Changes to a minibinder against ribosomal protein eS24

The target is small ribosomal subunit protein eS24 from unclassified Candidatus Bathyarchaeota.

Target sequence: MDIEVLEEFYNPLLERREVRFQVKHPGSATPERFKVRQALREVFNVDLDRLFILRLVTKTGMNVSEGICHIYENPENVKYLVPRHIYVKNLPPEERAKLKEAR

Starting binder sequence: DEIEKEKEERIRFLFNKPLKNLKKVIEEERKEGRSKKEIKERVFKMLDSALEDVEEFIEYLIKGRGFTEKLAEIYEEYHNKMKELFKIALNIQ

A model of the two together, with the target as the first chain:
Amino acid sequence: MDIEVLEEFYNPLLERREVRFQVKHPGSATPERFKVRQALREVFNVDLDRLFILRLVTKTGMNVSEGICHIYENPENVKYLVPRHIYVKNLPPEERAKLKEAR
Amino acid sequence: DEIEKEKEERIRFLFNKPLKNLKKVIEEERKEGRSKKEIKERVFKMLDSALEDVEEFIEYLIKGRGFTEKLAEIYEEYHNKMKELFKIALNIQ
């Protein structure tokens, strides 16, 4: 998969980078969210605990997805600024499966 | 009518952080030499993003619990602080 950064805005009120991006994934469906998160980590060279995907949407019948991610300056703010349901969606698939099973 | 104290603390942090930082951010924008018009545009974009997060989190809480009396109190507090934030932003010189 290939990542293209479309727009980046630094929001000093929340001390975070707000990024709009595209994922090109020829020959496959929408990539698993955690794999996209790992690819974004490499693009921005930041730790995963600072980077969270808010939205990831594939256009029907296309090999391109668009998304929004936030990169937090201070990982200590993540516990306050990232809602639990977003945090859970960003976990590795096996960890998300454990939470689903515990229901 | 119950919200965990942790979730209440998170939502209040989420809408109070922009208010705490706004005046300092405006001063830093001025130090960068930006015009009044540019500063307003940037601050409104910053606020729109911050308020979108708050509203999304409130919707999440309502979906799980309904619109309880406690959530109504939190929403009113948020609304008042939103008015204060936009009042500051509209009056940027």
């Amino acid at each position: 998969m290939d990542i293209e950064v479309l727009e980046e805005f630094y929001n000093p009120l929340l001390e975070r980078r707000e990024v709009r991006f595209q994922v090109k994934h020829p020959g496959s469906a929408t990539p698993e969210r955690f794999k996209v998160r790992q690819a974004l980590r490499e693009v921005f060279n930041v730790d995963l605990d600072r980077l969270f995907i808010l939205r990831l949407v594939t256009k029907t019948g296309m090999n391109v997805s668009e998304g929004i991610c936030h990169i937090y300056e201070n990982p200590e703010n993540v516990k306050y600024l990232v809602p639990r349901h977003i945090y859970v969606k960003n976990l590795p698939p096996e960890e998300r499966a454990k939470l689903k099973e515990a229901r | 009518d119950e919200i965990e104290k942790e979730k209440e603390e998170r939502i209040r942090f989420l809408f109070n952080k922009p208010l705490k930082n706004l005046k300092k951010v405006i001063e830093e924008e001025r130090k960068e030499g930006r015009s009044k018009k540019e500063i307003k545009e940037r601050v409104f974009k910053m606020l729109d993003s911050a308020l979108e997060d708050v509203e999304e989190f409130i919707e999440y809480l309502i979906k799980g619990r309904g619109f309880t009396e406690k959530l109504a109190e939190i929403y009113e507090e948020y609304h008042n602080k939103m008015k204060e934030l936009f009042k500051i932003a509209l009056n940027i010189q």

All structures, and all gains, losses or ties in binding, are computed rather than measured.

Round 1. Compared with the starting design, the binder carrying Lys17Arg/Leu22Asp/Lys45Gly shows a large loss of predicted affinity. In the starting design, binder Lys17 and Lys45 form salt bridges with target Glu15 and Glu7, respectively, and binder Leu22 rests against target Leu13. The variant cannot be placed reliably on the target. Arginine keeps the charge at 17, so the likelier costs are a carboxylate beside a hydrophobic residue and the missing side chain at 45. The starting design remains the incumbent.

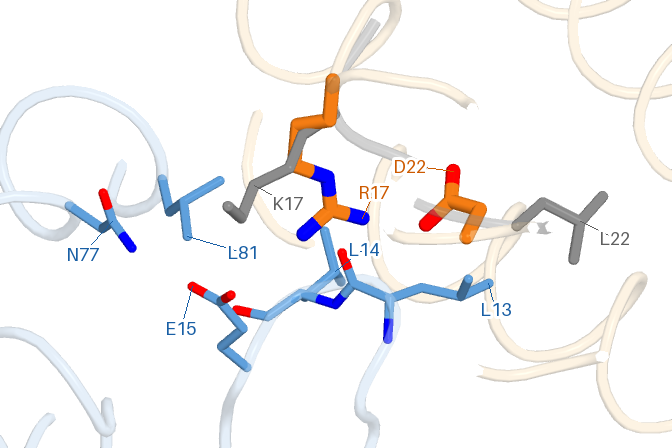
Lys17Arg/Leu22Asp overlaid on the earlier design's pose, with old side chains in gray, new ones in orange, and target Leu13, Leu14, Glu15 and Leu81 in blue. Each close-up shows one of several predicted models, with close polar atoms joined by dashes; some don't hold up in repeat predictions, and the text doesn't count them.

Round 2. For Asn21Val/Arg42Tyr/Asp53Lys, the predicted binding outlook is strongly negative. In the incumbent, Asn21 hydrogen bonds to the backbone of target Leu13, Arg42 grazes target Phe9, and Asp53 pairs with target Arg16. No dependable complex emerges for the variant. Valine cannot make that side-chain hydrogen bond, and lysine would face a like charge, so either could contribute. The changes are dropped.

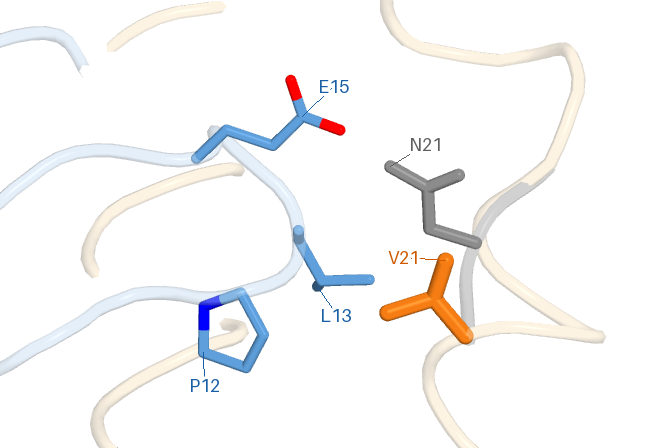
Asn21Val beside target Pro12, Leu13 and Glu15.

Round 3. Glu9Gly/Lys17Glu/Leu22His leaves computed affinity roughly where it was. Binder positions 9 and 22 now only brush target Tyr80 and Leu13, position 17 loses its salt bridge and packing, and binder Arg10 and Asn21 lose their hydrogen bonds to the target backbone. New contacts may compensate, as binder Arg10 meets target Pro83 and binder Glu56 hydrogen bonds to target His85. A tie leaves the incumbent in place.

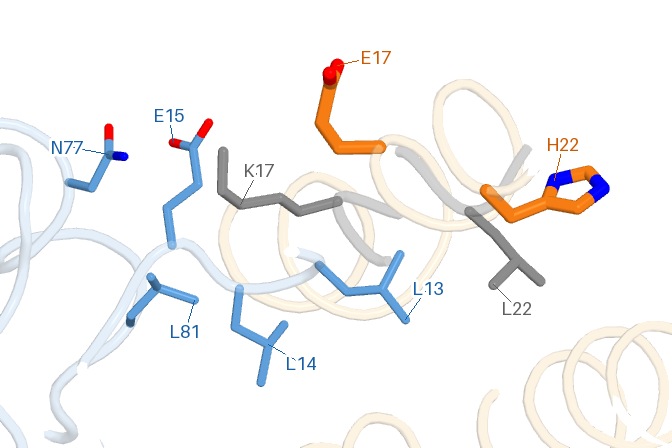
Lys17Glu/Leu22His with target Leu13, Leu14, Glu15 and Leu81.

Round 4. With Glu9Val/Ser49Leu installed, the design is expected to be about an equivalent binder. Binder Val9 keeps little contact with target Tyr80. At binder position 49, serine's hydrogen bonds to target Arg16 and Glu18 give way to leucine packing against target Phe9 and Glu18, possibly an even exchange of polar for nonpolar contact. Neither change is kept.

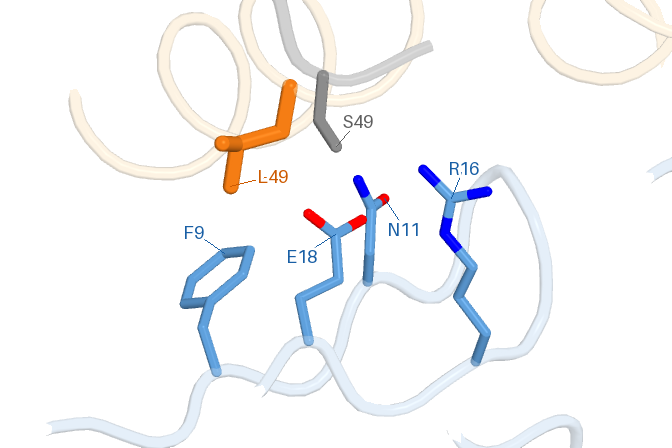
Ser49Leu among target Phe9, Asn11, Arg16 and Glu18.

Round 5. Modelled binding strength for the Lys45Arg/Met46Ala/Glu69Pro variant is higher than for the incumbent. Binder Arg45 keeps the salt bridge to target Glu7 and the contact with target Phe9. Binder Ala46 gives up methionine's packing against target Asn11 and Pro12, but still touches target Phe9 and Leu13 and retains the backbone hydrogen bond to Asn11. Binder Pro69 makes no lasting target contact. The contacts alone do not explain the gain, though a smaller residue may sit more easily where the backbone comes so close to the target. This variant becomes the incumbent.

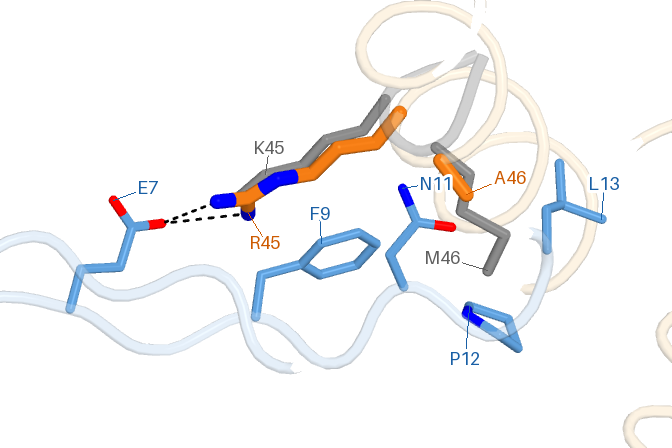
Met46Ala/Lys45Arg facing target Glu7, Phe9, Asn11, Pro12 and Leu13.

Round 6. Against the new incumbent, the binder carrying Ala46Leu/Leu47His/Asp53Tyr shows a steep loss of predicted affinity. Binder Ala46 and Leu47 both touch target Leu13 beforehand, while the variant has no trustworthy bound arrangement. Added bulk at 46, a polar ring at 47 and removal of the charge that pairs with target Arg16 are all plausible causes. The incumbent stays.

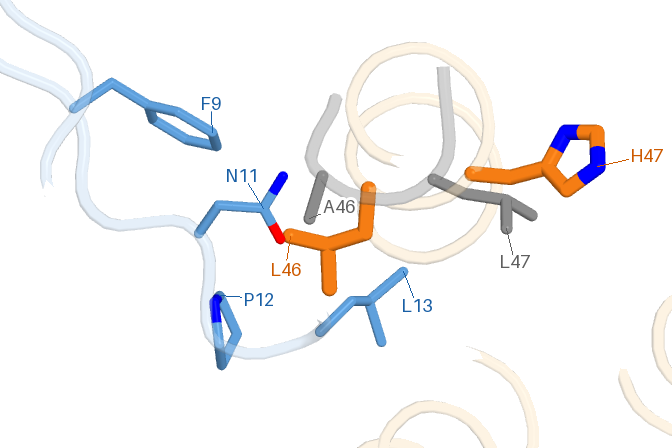
Ala46Leu/Leu47His near target Phe9, Asn11, Pro12 and Leu13.

Round 7. The computed binding outlook for Arg45Trp/Asp53Glu is sharply negative. Binder Trp45 lies against target Phe9 and Asn11 but has no charge to pair with target Glu7, whereas binder Glu53 keeps the bridge to target Arg16. Binder Ala46 also loses target Phe9, and binder Arg10 trades hydrogen bonds to the backbone of target Lys79 and Val82 for bonding to that of Tyr80. The lost salt bridge is a reasonable suspect, although the longer acid could also shift the fit. Both changes are set aside.

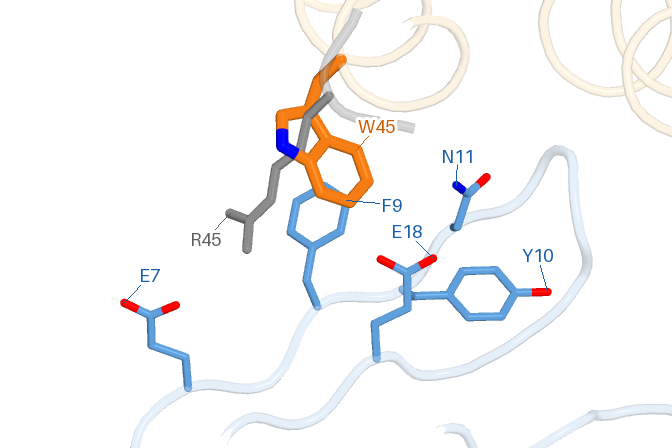
Arg45Trp with target Glu7, Phe9, Asn11 and Glu18.

Round 8. Phe13Ile/Ala46Glu leaves predicted affinity greatly diminished versus the incumbent. Binder Phe13 normally nestles against target Asn77, Tyr80 and Leu81, and the variant's placement is too uncertain to show new contacts. Isoleucine may cover that patch less well, while glutamate brings bulk and charge to the close approach by target Phe9 and Leu13. Nothing is carried forward.

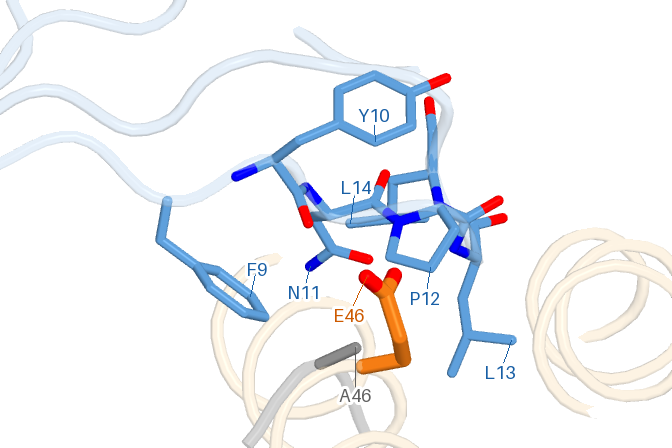
Ala46Glu superimposed on the earlier design's pose, with target Phe9 through Leu14.

Round 9. With Pro18Lys/Lys24Asn/Ala50Glu installed, the design is predicted to be a far inferior binder. The incumbent's Pro18 touches target Leu13 and Leu14, its Ala50 touches target Leu14, and its Lys24 only skims target Glu15. The variant finds no reliable docking, perhaps because long charged side chains replace compact nonpolar ones around the target's leucines. The incumbent holds.

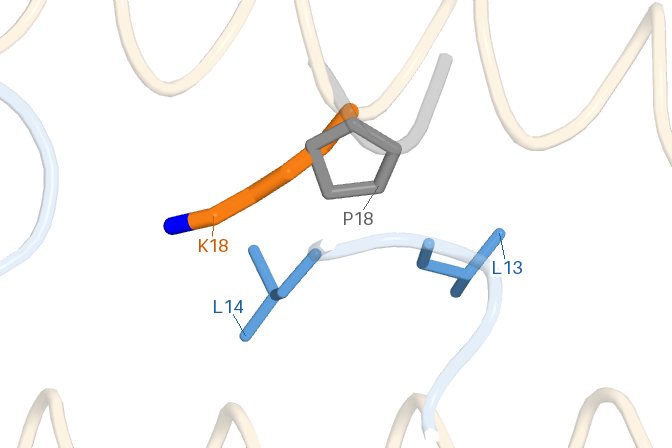
Pro18Lys next to target Leu13 and Leu14.

Round 10. Predicted binding for the Arg42Ile/Tyr60Arg/His79Asn variant is stronger than for the incumbent. Where binder Arg42 hardly reached target Phe9, Ile42 settles against target Pro12. Binder Arg60 lies along target His85 and hydrogen bonds to it, whereas the incumbent's tyrosine had no persistent contact. Binder position 79 stays off the interface, and binder Arg10 loses its bond to target Val82. Both the nonpolar contact at 42 and the polar one at 60 may help, but their effects are not separated. All three changes enter the incumbent.

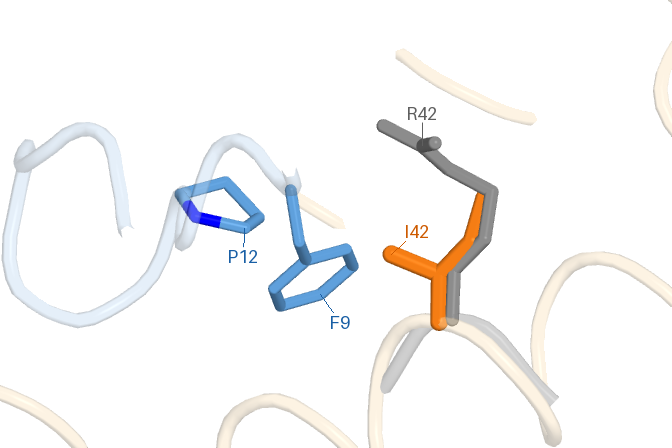
Arg42Ile beside target Phe9 and Pro12.

Round 11. Relative to that incumbent, the binder carrying Lys7Asn/Glu9Lys/Phe13Tyr shows essentially no change in computed affinity. Binder Tyr13 preserves the ring's packing with target Tyr80 and Leu81 and adds a hydrogen bond to target Asn77, and binder Ile42 picks up target Phe9. Binder position 9 lets go of target Tyr80, and position 7 has no stable contact either way. Gains and losses may cancel, and the incumbent is retained.

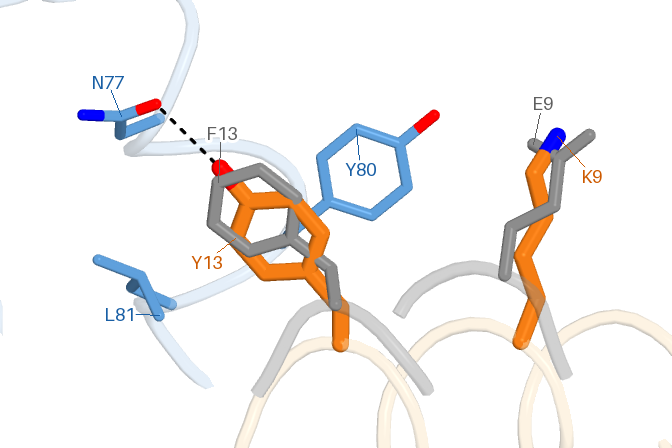
Phe13Tyr/Glu9Lys with target Asn77, Tyr80 and Leu81.

Round 12. For Ala46Glu/Ser49Pro/Ala50Pro, the modelled binding outlook is very poor. In the incumbent, this stretch of the second helix touches target Phe9, Leu13 and Leu14 and hydrogen bonds to target Asn11 and Glu18. No convincing complex is found after the changes. Proline lacks the amide hydrogen a helix needs, so an adjacent pair probably distorts this surface, on top of any cost from glutamate. The variant is discarded.

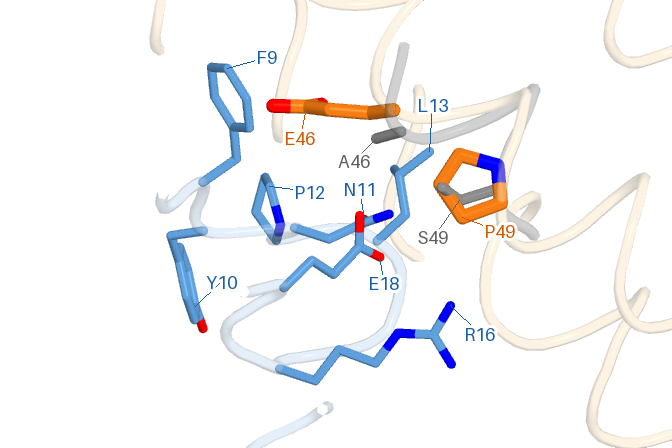
Ala46Glu/Ser49Pro near target Phe9, Asn11, Leu13, Arg16 and Glu18.

Round 13. After Phe15Arg/Arg45Lys/Ala46Met, predicted affinity stands far below the incumbent's. Binder positions 45 and 46, which face target Glu7 and Phe9, return to their starting residues, yet the variant has no well-defined position on the target. Binder Phe15 makes no steady contact across the interface, so any harm from arginine there may act through the binder's own fold. The changes are not adopted.

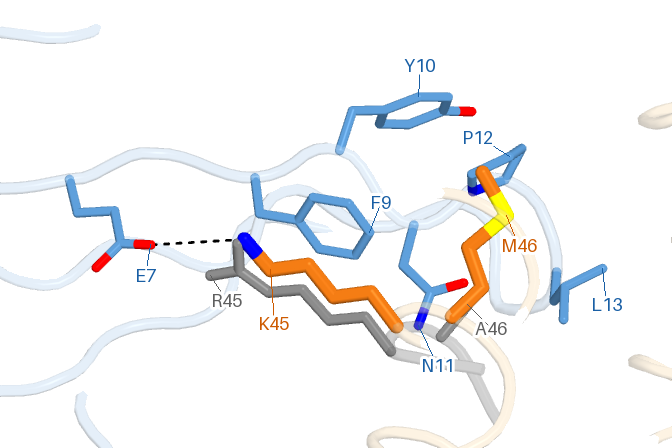
Ala46Met/Arg45Lys with target Glu7 and Phe9 through Leu13.

Round 14. With Arg45Lys/Ala46Met/Arg60Tyr installed, the design is expected to be a much weaker binder. Binder Lys45 still pairs with target Glu7, and binder Met46 regains packing with target Asn11 and Pro12, while binder Ile42 loses Pro12. Binder Tyr60 touches target His85 without arginine's hydrogen bond. Methionine may crowd out the isoleucine, and the lost bond may add to the cost. A side chain that touches more of the target need not make a better design, and the incumbent stays.

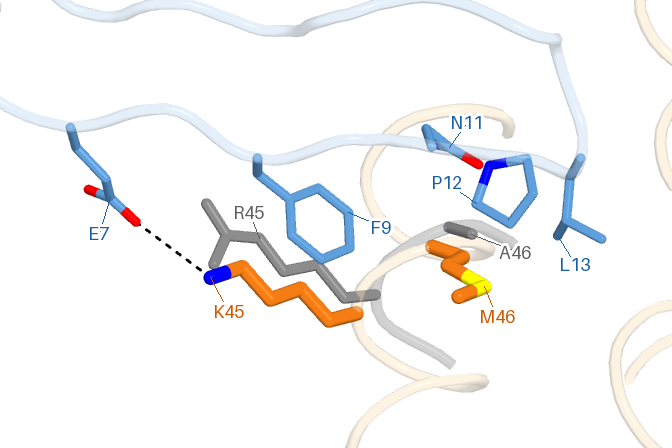
Ala46Met/Arg45Lys against target Glu7, Phe9, Asn11, Pro12 and Leu13.

Round 15. Computed binding strength for the Lys7Gln/Lys17Leu/Leu22Phe variant seems about level with the incumbent. Binder Leu17 loses the salt bridge to target Glu15 but contacts target Leu14 and Leu81. Binder Phe22 still covers target Leu13, and binder Gln7 remains unengaged. Elsewhere, binder Asn21 gains a hydrogen bond to target Glu15 and binder Ile42 reaches target Phe9. As in round 3, the bridge from position 17 appears replaceable. The incumbent is unchanged.

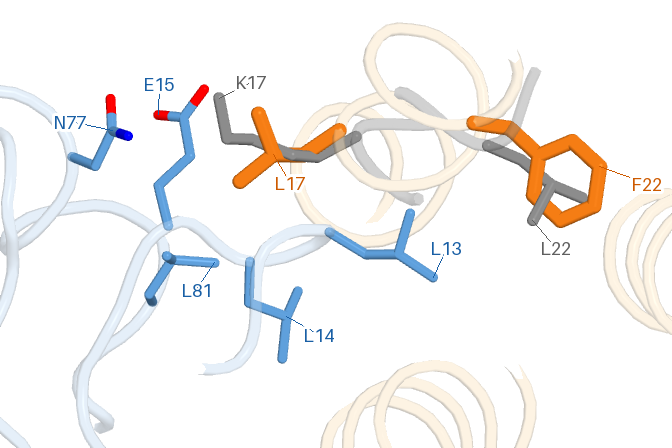
Lys17Leu/Leu22Phe beside target Leu13, Leu14, Glu15 and Leu81.

Round 16. Compared with the incumbent, the binder carrying Leu22Lys/Ala50Tyr/Arg60Glu shows a large drop in predicted affinity. Binder Lys22 keeps only a glancing contact with target Leu13, while binder Tyr50 still meets target Leu14. Binder Glu60 hydrogen bonds to target His85 and touches target Pro83, and binder Ile42 and Glu56 even gain contacts. These contacts do not readily account for so large a loss, though charge and bulk beside the target's leucines may be responsible. None of the changes is kept.

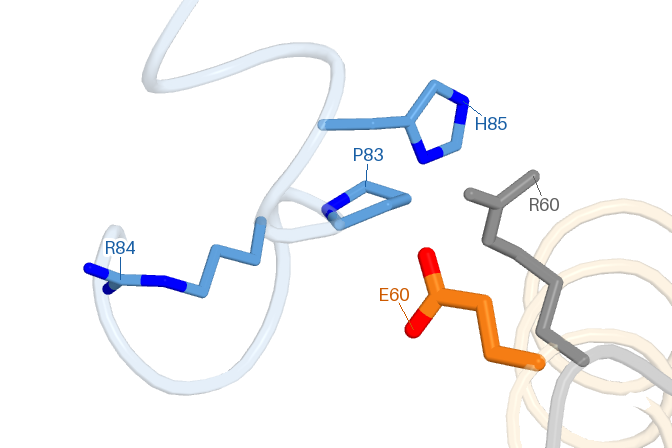
Arg60Glu with target Pro83, Arg84 and His85.

Round 17. The predicted binding outlook for Leu47Ile/Asp48Ala is positive. Binder Ile47 has less contact with target Leu13 than leucine did, and binder position 48 has no consistent target contact before or after. Farther away, binder Arg10 recovers its hydrogen bond to the backbone of target Val82. The local contacts leave the gain unexplained, but alanine favors a helix more than aspartate does and may steady this segment. Both changes join the incumbent.

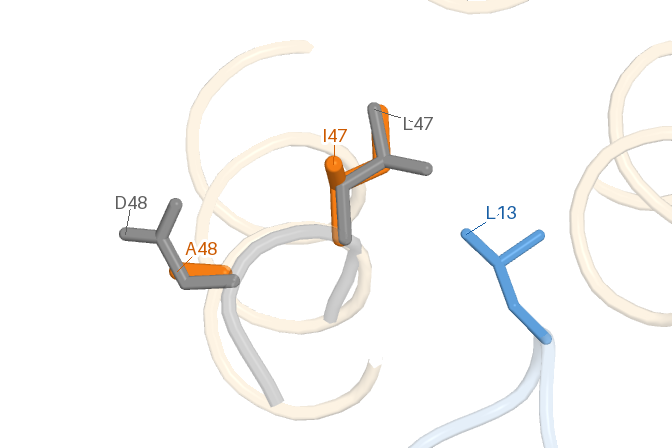
Leu47Ile/Asp48Ala near target Leu13.

The best design overall is the one from round 17, carrying Arg42Ile/Lys45Arg/Met46Ala/Leu47Ile/Asp48Ala/Tyr60Arg/Glu69Pro/His79Asn. It is predicted to bind far better than the starting design, and its interface is modelled with confidence.

Final binder sequence: DEIEKEKEERIRFLFNKPLKNLKKVIEEERKEGRSKKEIKEIVFRAIASALEDVEEFIERLIKGRGFTPKLAEIYEEYNNKMKELFKIALNIQ

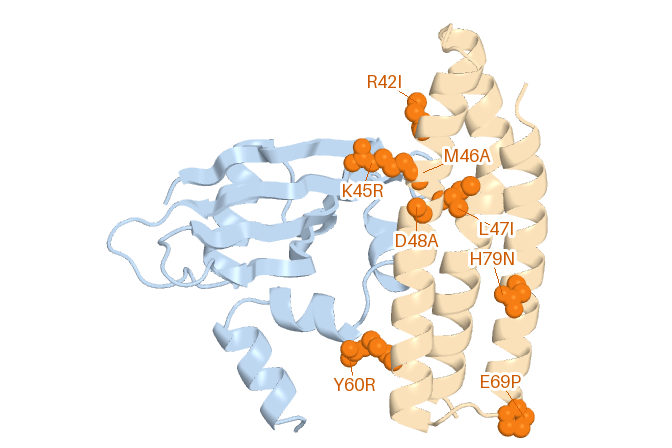
The whole final complex, with the target in pale blue, the binder in pale orange and side chains that differ from the start as orange spheres.

The predictions favor a binder whose first two helices enclose the target's Pro12, Leu13 and Leu14 loop with mostly nonpolar side chains. Binder Pro18, Leu22, Val25 and Ile42 supply this surface, along with small residues at 46 and 50, both alanine. Binder Asn21 and the backbone of Ala46 add hydrogen bonds. Beside this core, the favored design matches the target's charged strand residues: binder Arg45 pairs with target Glu7, binder Asp53 with target Arg16, and binder Ser49 hydrogen bonds to target Arg16 and Glu18.

Along target Lys79 to His85, the predictions favor an aromatic ring at binder position 13 against target Tyr80 and Leu81, supported by binder Leu14, with binder Arg10 bonding to the target backbone and binder Arg60 to target His85. Binder positions 7, 9 and 17 accept varied side chains, 22 accepts histidine or phenylalanine, and 49 accepts leucine.

Because the changes come in groups, each single-position preference is an inference. With that limit, the predictions argue against larger residues at binder positions 46 and 50, charged ones at 18 and 22, loss of the complementary charges at 45 and 53, and prolines in the middle of the second helix.